Residue replacements in an antibody Fv against Cerberus

The target was the CTCK domain of Cerberus from Xenopus tropicalis.

Target sequence: CKTLPFTQNIVHENCDRMVIQNNLCFGKCISLHVPNQQDRRNTCAHCLPSKFTLNHLALNCTGSNNVVKVVMMVEECACEAHKNN

Starting Fv: VH: QVQLVQSGAEVKKPGSSVKVSCKASGGTISNSTISWVRQAPGQGLEWMGWILVKLGPPNYAQKFQGRVIITADESSNTAYMELNSLKSEDTAVYYCAKVRVPGPTPNTWELPDDSDIWGQGTMVTVSS VL: DIVLTQTPLSLPVSLGDQASISCRSSQSLPPLLAPLLTHWYLQKPGQSPKLLIYKASNRFSGVPDRFSGSGSGTDFTLKISRVEAEDLGVYFCSQYSKKPPQTFGAGTKLELK

Predicted starting complex, target first:
């Protein structure tokens, strides 16, 4: 489980496209399932962002309405065994 | 109309913990930012931390790192803030706030114009 | 971390006065972005903060037109053209950033002389 660089297009209707460099999370995580167990929190890990920041981008738009996009900038990834916590 | 409803006031002893709940109604907390902010009596607002529900780990203010735990439960549409090792200076009103995050891209959100929704606040009193 | 410095911390007024509240940010943002991340809240006694001005200059729904916001760069201003009794309370500026994601000024208490 690790970061993988990619070019991200930030789009909004009637705004100039903005191109940024970001990371996605990529790789295998161990899944463990104990037969006849009901605790699913411990059986599946996902490759998820473990460290990130928020980047605020002002898009240049037609008309006078500027749009701010908030983008998760991924810095590190890790295998996380959780159910939405 | 989204509403955030927080758990009731609590009186705690120093060294104990408190867990404040923040339940959303009229909308979901999924893919939303839930922030926790406190206000000591007669003082200003102090940001404690936040969570992007479903999208990433919580982020904490350095002052609270190691004492605060922010979680969310999508099935109950409820966010939680737990503050451990309470001291008298932790006496405050604790607010949750939701920023709606519309958008098609999982890690990209608009900063909304009109969706800052605050809970009613939860008074936590820490006294010996 | 960013710091928002509000002045004054207390602003005594008479009803009908013009009031002006300043917010200075320690972070330097691009001129187009800085106002878009800056908001103003009003907290009346016994209430939670309520959004007043978003993106530096836009009034939130139901906010009277006697309120106006302006600013760019590091300096932002909230003005009240004619103070009314319902305007009394504590005004906070707020700014989003990368870290921390949100910061508040110390507040300005608008109160009667």
């Amino acid at each position: 489980c690790k970061t993988l660089p990619f070019t991200q297009n930030i789009v909004h209707e009637n705004c100039d496209r903005m191109v940024i460099q970001n990371n996605l999370c990529f790789g295998k995580c161990i899944s463990l399932h104990v037969p006849n167990q009901q605790d699913r929190r411990n059986t599946c890990a996902h490759c998820l962002p473990s460290k990130f920041t928020l980047n605020h981008l002002a898009l240049n738009c037609t008309g006078s309405n500027n749009v701010v996009k908030v983008v998760m900038m991924v810095e590190e990834c890790a295998c996380e065994a959780h159910k939405n916590n | 109309q989204v509403q955030l409803v927080q758990s009731g006031a609590e009186v705690k002893k120093p060294g104990s913990s408190v867990k404040v709940s923040c339940k959303a109604s009229g909308g979901t907390i999924s893919n939303s930012t839930i922030s926790w902010v406190r206000q000591a009596p007669g003082q200003g607002l102090e940001w404690m931390g936040w969570i992007l529900v479903k999208l990433g780990p919580p982020n904490y203010a350095q002052k609270f790192q190691g004492r605060v735990i922010i979680t969310a439960d999508e099935s109950s549409n409820t966010a939680y803030m737990e503050l451990n090792s309470l001291k008298s200076e932790d006496t405050a009103v604790y607010y949750c706030a939701k920023v709606r995050v519309p958008g098609p891209t999982p890690n990209t959100w608009e900063l909304p114009d009109d969706s800052d929704i605050w809970g009613q606040g939860t008074m936590v009193t820490v006294s010996s | 971390d960013i710091v928002l410095t509000q002045t004054p911390l207390s602003l005594p007024v008479s009803l009908g006065d013009q009031a002006s509240i300043s917010c200075r940010s320690s972070q330097s943002l691009p001129p187009l972005l800085a106002p878009l991340l800056t908001h103003w809240y009003l907290q009346k006694p016994g209430q939670s903060p309520k959004l007043l001005i978003y993106k530096a200059s836009n009034r939130f729904s139901g906010v009277p037109d006697r309120f106006s916001g302006s600013g760019s760069g590091t300096d932002f201003t909230l003005k009240i053209s004619r103070v009314e009794a319902e305007d009394l309370g504590v005004y906070f500026c707020s700014q989003y950033s990368k870290k921390p994601p949100q910061t508040f000024g110390a507040g300005t208490k608008l109160e009667l002389k």

Every effect on binding described here was a computational judgement of a predicted structure, and neither structures nor outcomes were measured. The starting Fv could not be placed on the target with confidence, so it had no dependable contacts. It served as the first incumbent, the best design so far, on which each mutant was built and against which it was compared. The prefixes H: and L: mark the antibody's heavy and light chains, and unprefixed residues belong to the target. Numbering runs sequentially along each chain.

Mutant 1. For H:W109F, L:K98Q and L:P101H, the predicted change in binding was a decrease. The replacements shrank an aromatic ring in CDR-H3 and removed a charge and a rigid proline from CDR-L3. Neither design had a reliable placement, so no contact explained the loss, and the incumbent stayed.

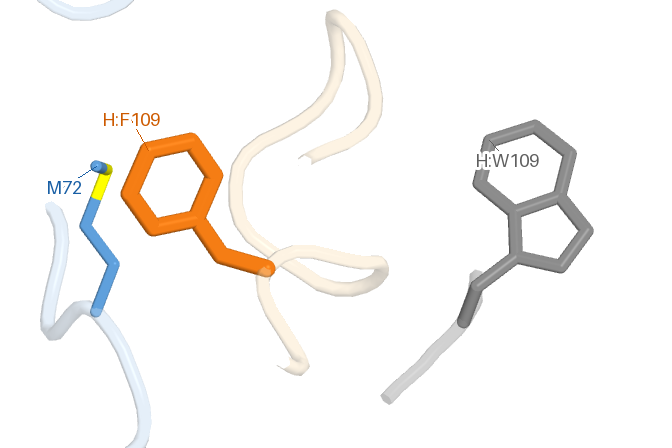
H:W109F with target Met72, the old binder laid onto the new pose; old side chains are gray, new ones orange and target residues blue. Throughout, dashed lines are the polar contacts of just the one model drawn; the discussion ignores those that don't recur across predictions.

Mutant 2. With L:L36W and L:K98Q, predicted binding stayed about where it was. CDR-L1 gained a broad indole ring, while CDR-L3 traded a positive charge for a neutral amide. The binding position remained uncertain, and neither replacement was kept.

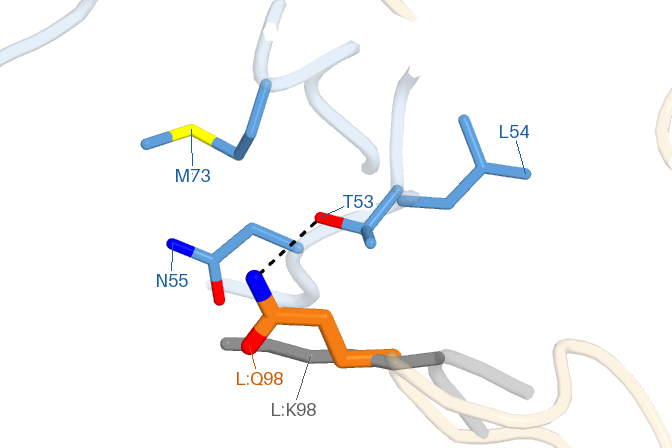
L:K98Q with target Thr53, Leu54, Asn55 and Met73.

Mutant 3. Had H:T105D, H:E110Y and L:K98N been adopted, the target would have been held more weakly, according to the prediction. Together they moved a negative charge along CDR-H3, added an aromatic ring there and took a positive charge from CDR-L3. With no trustworthy contacts to compare, the cause was unclear, and the incumbent stood.

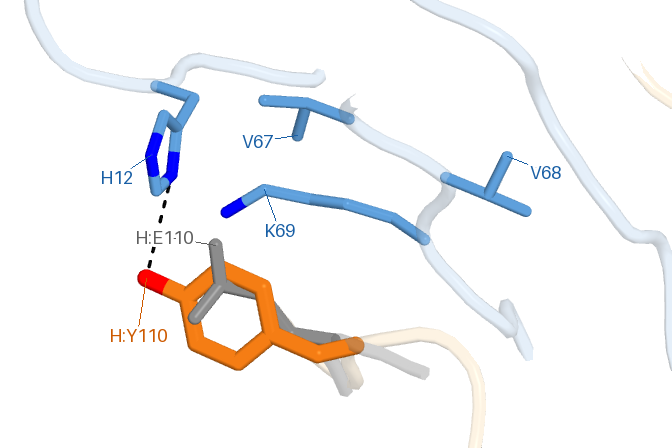
H:E110Y with target His12, Val67, Val68 and Lys69.

Mutant 4. After H:W109F and L:K98Q, the modelled interface was plausibly less stable. This was mutant 1 without its histidine, so that replacement was not needed for a loss. The Fv still had no settled position, and the pair was dropped.

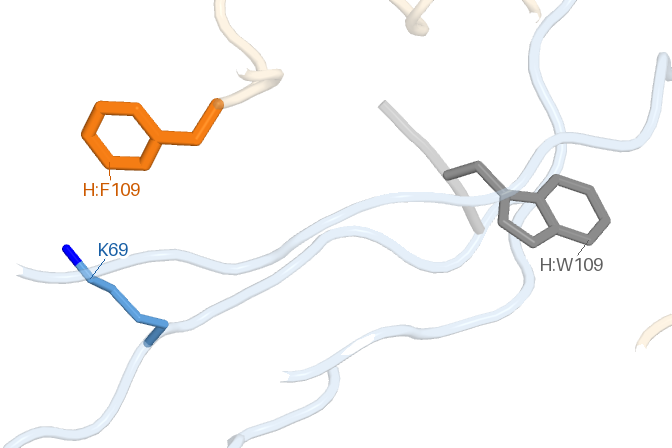
H:W109F with target Lys69, the old binder laid onto the new pose.

Mutant 5. For H:P58V and L:K98Q, the computed change in binding was negligible. Valine would be expected to loosen the CDR-H2 backbone, but no dependable placement emerged and the incumbent remained. L:K98Q had now appeared in two neutral mutants, which hinted that H:W109F was the costlier part of mutant 4 in this background.

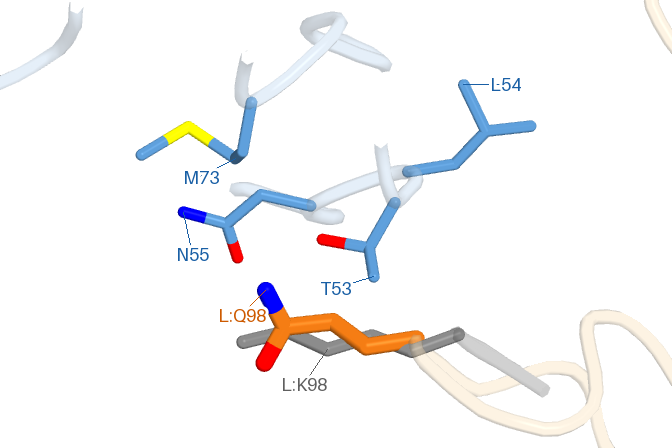
L:K98Q with target Thr53, Leu54, Asn55 and Met73.

Mutant 6. With H:G56L and L:L33K, predicted binding went down. Leucine restricted a flexible glycine position in CDR-H2, and lysine put a charge at a hydrophobic position in CDR-L1. Either could have been unfavorable, but the uncertain structures could not say which, and both were discarded.

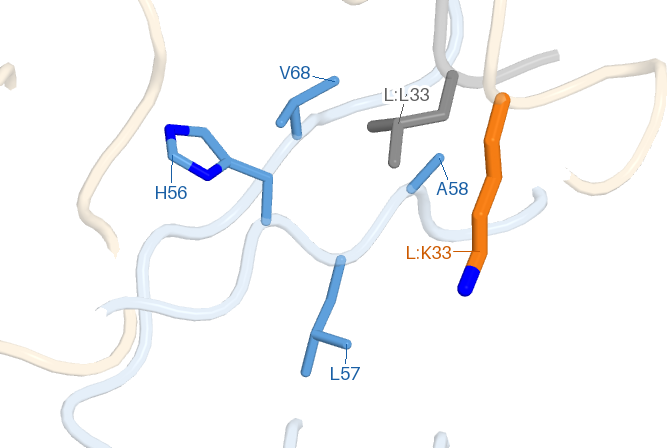
L:L33K with target His56, Leu57, Ala58 and Val68.

Mutant 7. Had H:I51N and L:K98L been adopted, the predicted hold on the target would have been weaker. A hydrophobic residue in CDR-H2 became a short amide, and a charged one in CDR-L3 became hydrophobic. No reliable contacts accounted for the result, and the incumbent was retained.

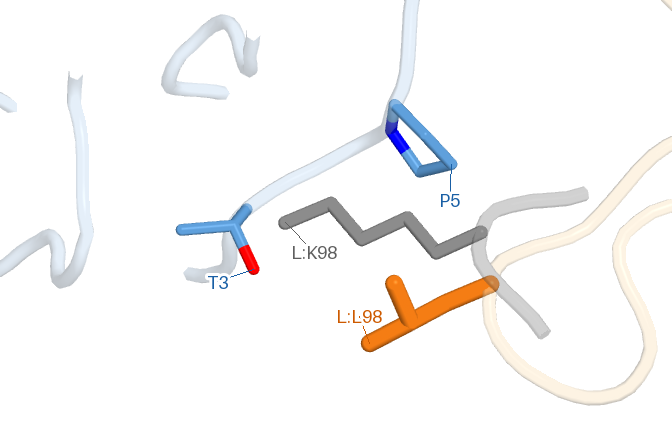
L:K98L with target Thr3 and Pro5, the old binder laid onto the new pose.

Mutant 8. After H:N107I, H:T108E and L:Y96M, the computed interface was plausibly less stable. Two small polar residues in CDR-H3 became a hydrophobe and an acid, and CDR-L3 lost an aromatic ring. The placement stayed unresolved, leaving the loss unexplained, and nothing was carried forward.

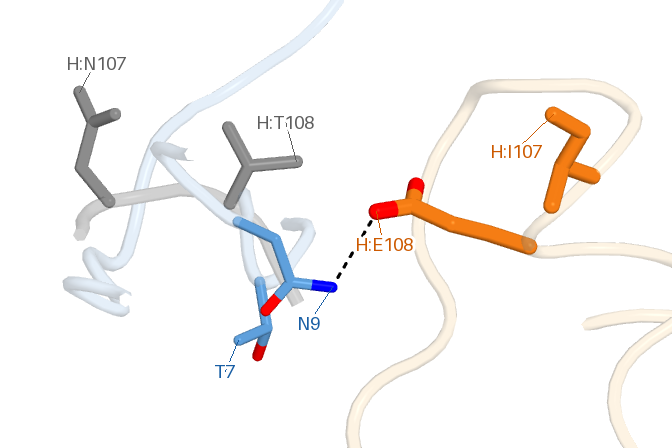
H:T108E and H:N107I with target Thr7 and Asn9, the old binder laid onto the new pose.

Mutant 9. For H:P57W, H:W109E and L:L33N, the predicted change in binding was a decrease. CDR-H2 gained bulk, while hydrophobic side chains in CDR-H3 and CDR-L1 turned charged and polar, respectively. Losing nonpolar surface may have mattered, though no credible pose was available to show it. The incumbent stayed.

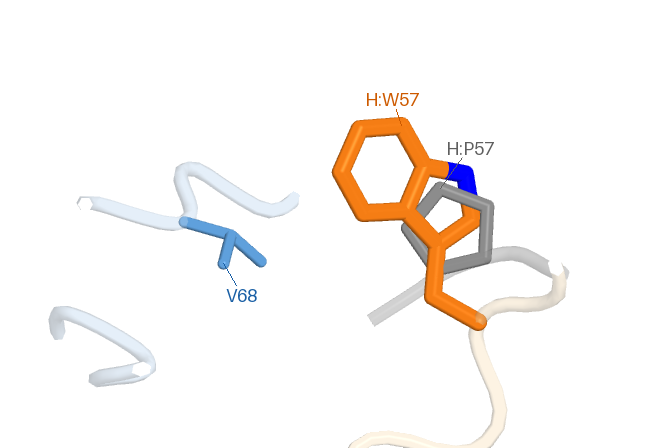
H:P57W with target Val68, the old binder laid onto the new pose.

Mutant 10. With H:W50I, L:L37Q and L:S97T, modelled binding fell. These removed a large ring from CDR-H2, made a CDR-L1 leucine polar and added a methyl group in CDR-L3. Again the structures were too uncertain to supply a reason, and the starting Fv remained the incumbent.

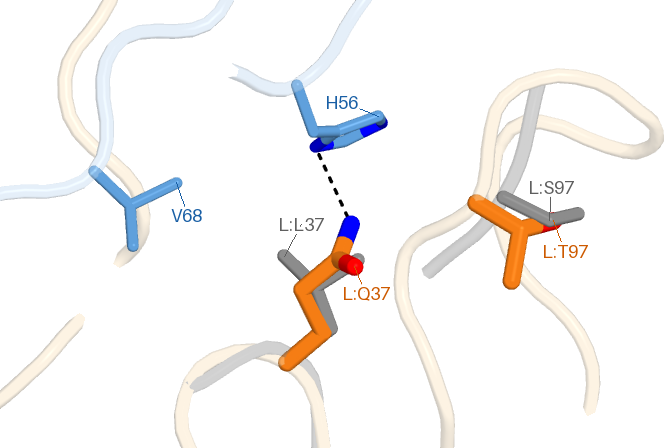
L:L37Q and L:S97T with target His56 and Val68.

Mutant 11. Should H:I51Q and H:G103N be adopted, the prediction ran, the target would be held far more tightly. The Fv now had a credible placement, with H:Trp109 against Leu54 and Val70 and L:Leu36 against Asn66 and Val68. Yet neither H:Gln51 in CDR-H2 nor H:Asn103 in CDR-H3 touched the target consistently, so their contacts did not explain the gain. They may have shaped the loops indirectly. Polarity at H:51 was no guarantee, since asparagine there had been part of a loss in mutant 7. The pair was kept, with the credit undivided, and this mutant became the incumbent.

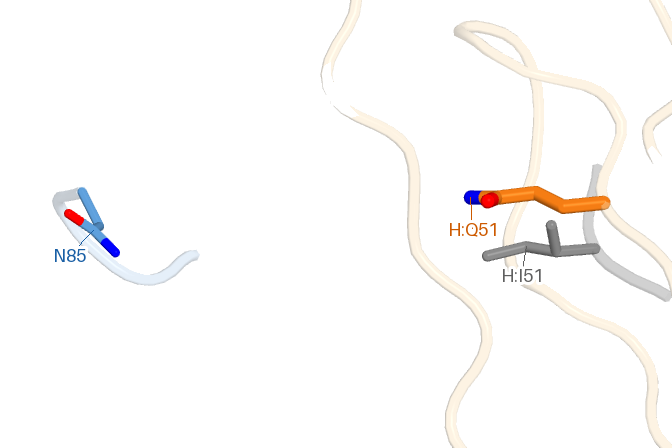
H:I51Q with target Asn85.

Mutant 12. After H:P102T, H:W109F and L:L36W, the modelled interface was plausibly more stable. In CDR-H3, position H:102 made no lasting contact before or after. The smaller H:Phe109 no longer reached Leu54, but kept both the packing against Val70 and the backbone hydrogen bond to it. In CDR-L1, H-bond-capable L:Trp36 lay against Asn66 and Val68 as leucine had, perhaps covering them more fully. Elsewhere, H:Thr108 gave up a hydrogen bond to Gln8 and settled against Val71, while H:Glu110 gained a salt bridge to Lys69. All three replacements entered the new incumbent, though none was isolated. H:W109F and L:L36W had earlier appeared in mutants that brought no gain, suggesting that context mattered.

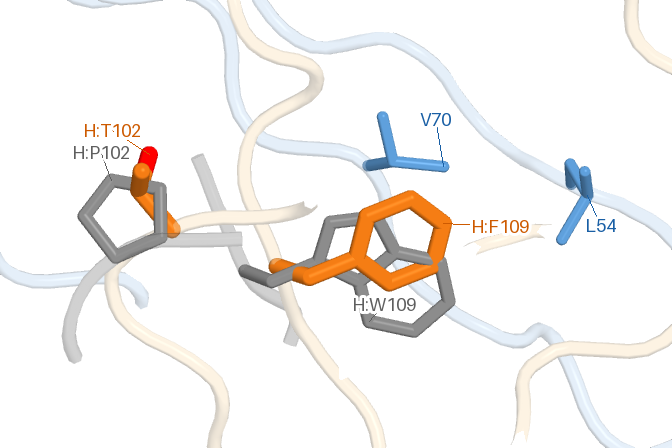
H:W109F and H:P102T with target Leu54 and Val70.

Mutant 13. For H:P112R and L:K99R, the predicted change in binding was an increase. In CDR-L3, L:Lys99 had only grazed Thr53, whereas L:Arg99 formed a salt bridge with Glu75. Arginine's longer reach and flat guanidinium group suit a carboxylate, making this a likely source of the gain. However, L:Leu33 also picked up contact with Ala58, and an indirect effect of H:Arg112 in CDR-H3 could not be excluded, although like the proline it made no persistent contact. Both replacements passed into the new incumbent.

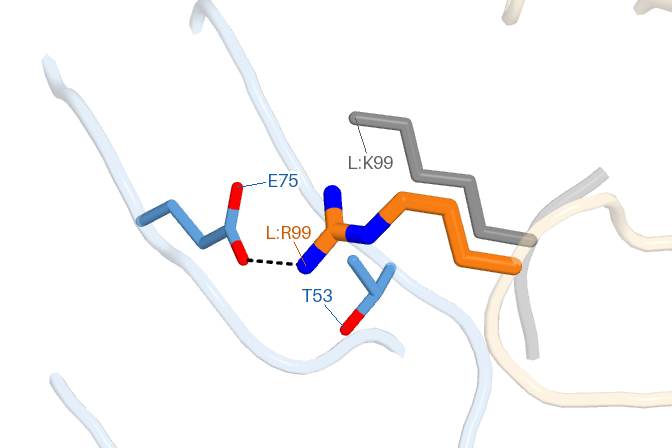
L:K99R with target Thr53 and Glu75.

Mutant 14. With H:F109W and L:L37G, predicted binding dropped sharply. In the incumbent, H:Phe109 had rested on Val70 and paired with its backbone, while L:Leu37 in CDR-L1 had leaned on His56. The mutant could no longer be placed reliably. Since tryptophan at H:109 had been compatible with the pose in mutant 11, suspicion fell more on the glycine, which removed a packing side chain and could have loosened the loop. That remained an inference, and both were rejected.

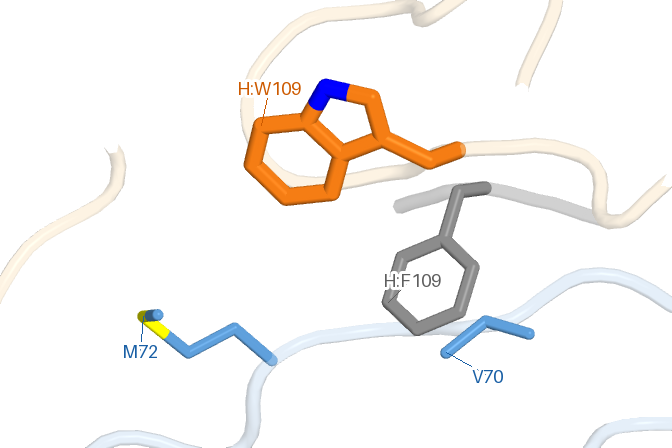
H:F109W with target Val70 and Met72.

Mutant 15. Had H:P57V and H:L111W been adopted, the target would have been held far more weakly, by the prediction. H:Pro57 in CDR-H2 had sat against Phe52, and H:Leu111 in CDR-H3 against Val70, but the mutant had no dependable pose. Valine may have lost the shape imposed by the proline ring, or tryptophan may have crowded the space around Val70. The effects were not separated, and the incumbent stayed.

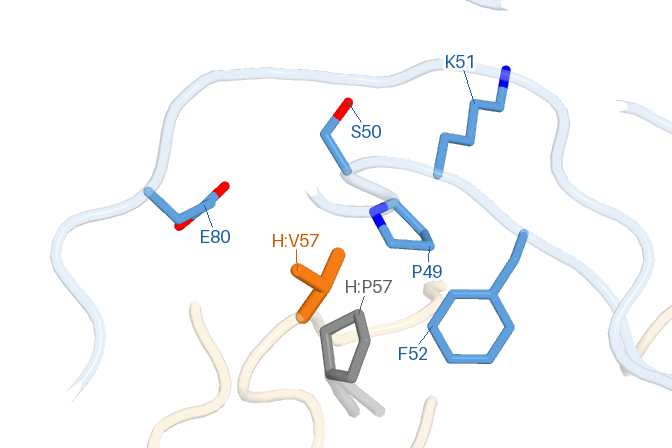
H:P57V with target Pro49, Ser50, Lys51, Phe52 and Glu80.

The best design overall was mutant 13, carrying H:I51Q, H:P102T, H:G103N, H:W109F, H:P112R, L:L36W and L:K99R. Its predicted binding was far better than that of the start, although its interface was modelled with only moderate confidence.

Final Fv: VH: QVQLVQSGAEVKKPGSSVKVSCKASGGTISNSTISWVRQAPGQGLEWMGWQLVKLGPPNYAQKFQGRVIITADESSNTAYMELNSLKSEDTAVYYCAKVRVTNPTPNTFELRDDSDIWGQGTMVTVSS VL: DIVLTQTPLSLPVSLGDQASISCRSSQSLPPLLAPWLTHWYLQKPGQSPKLLIYKASNRFSGVPDRFSGSGSGTDFTLKISRVEAEDLGVYFCSQYSKRPPQTFGAGTKLELK

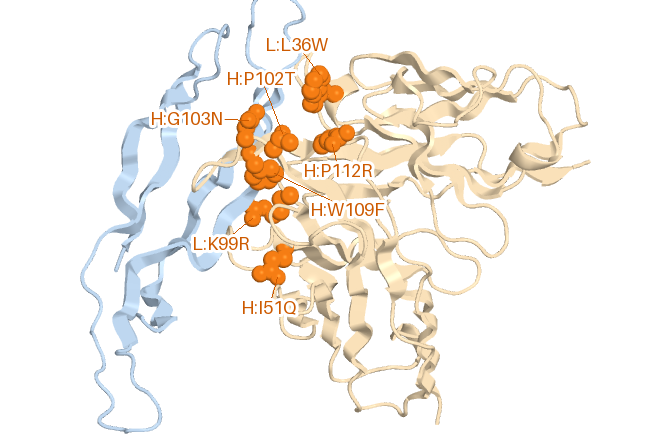
The whole final complex, with the target pale blue, the binder pale orange and side chains that differ from the start as orange spheres.

The predictions favored a binder that covered the target's largely hydrophobic strand surface. CDR-H3 ran along one strand, with backbone hydrogen bonds from H:Asn107 to Met72 and from H:Phe109 to Val70. Nonpolar surface from H:Phe109 and H:Leu111 covered Val70, and H:Thr108 met Val71. Leu54 was enclosed by H:Trp50, L:Pro101 and L:Lys98, presumably through the lysine's aliphatic stem, while H:Pro57 lay against Phe52. Aliphatic and aromatic light-chain residues completed the patch: L:Leu33, L:Leu37 and L:Tyr96 at His56, L:Leu33 also at Ala58 and Val68, and L:Trp36 at Asn66 and Val68.

The polar positions called for matched partners. The models favored an acid at H:110 for Lys69 and His12, arginine at L:99 for Glu75, and amides at H:107 and H:59 to hydrogen-bond with Gln8 and the Phe52 backbone. They also favored the pairing of H:Gln51 and H:Asn103, despite its lack of steady contact. They argued against stripping L:37 to glycine while restoring tryptophan at H:109, and against replacing H:Pro57 while enlarging H:Leu111. Because every mutant combined replacements, these preferences were firmer for the combinations than for any single residue.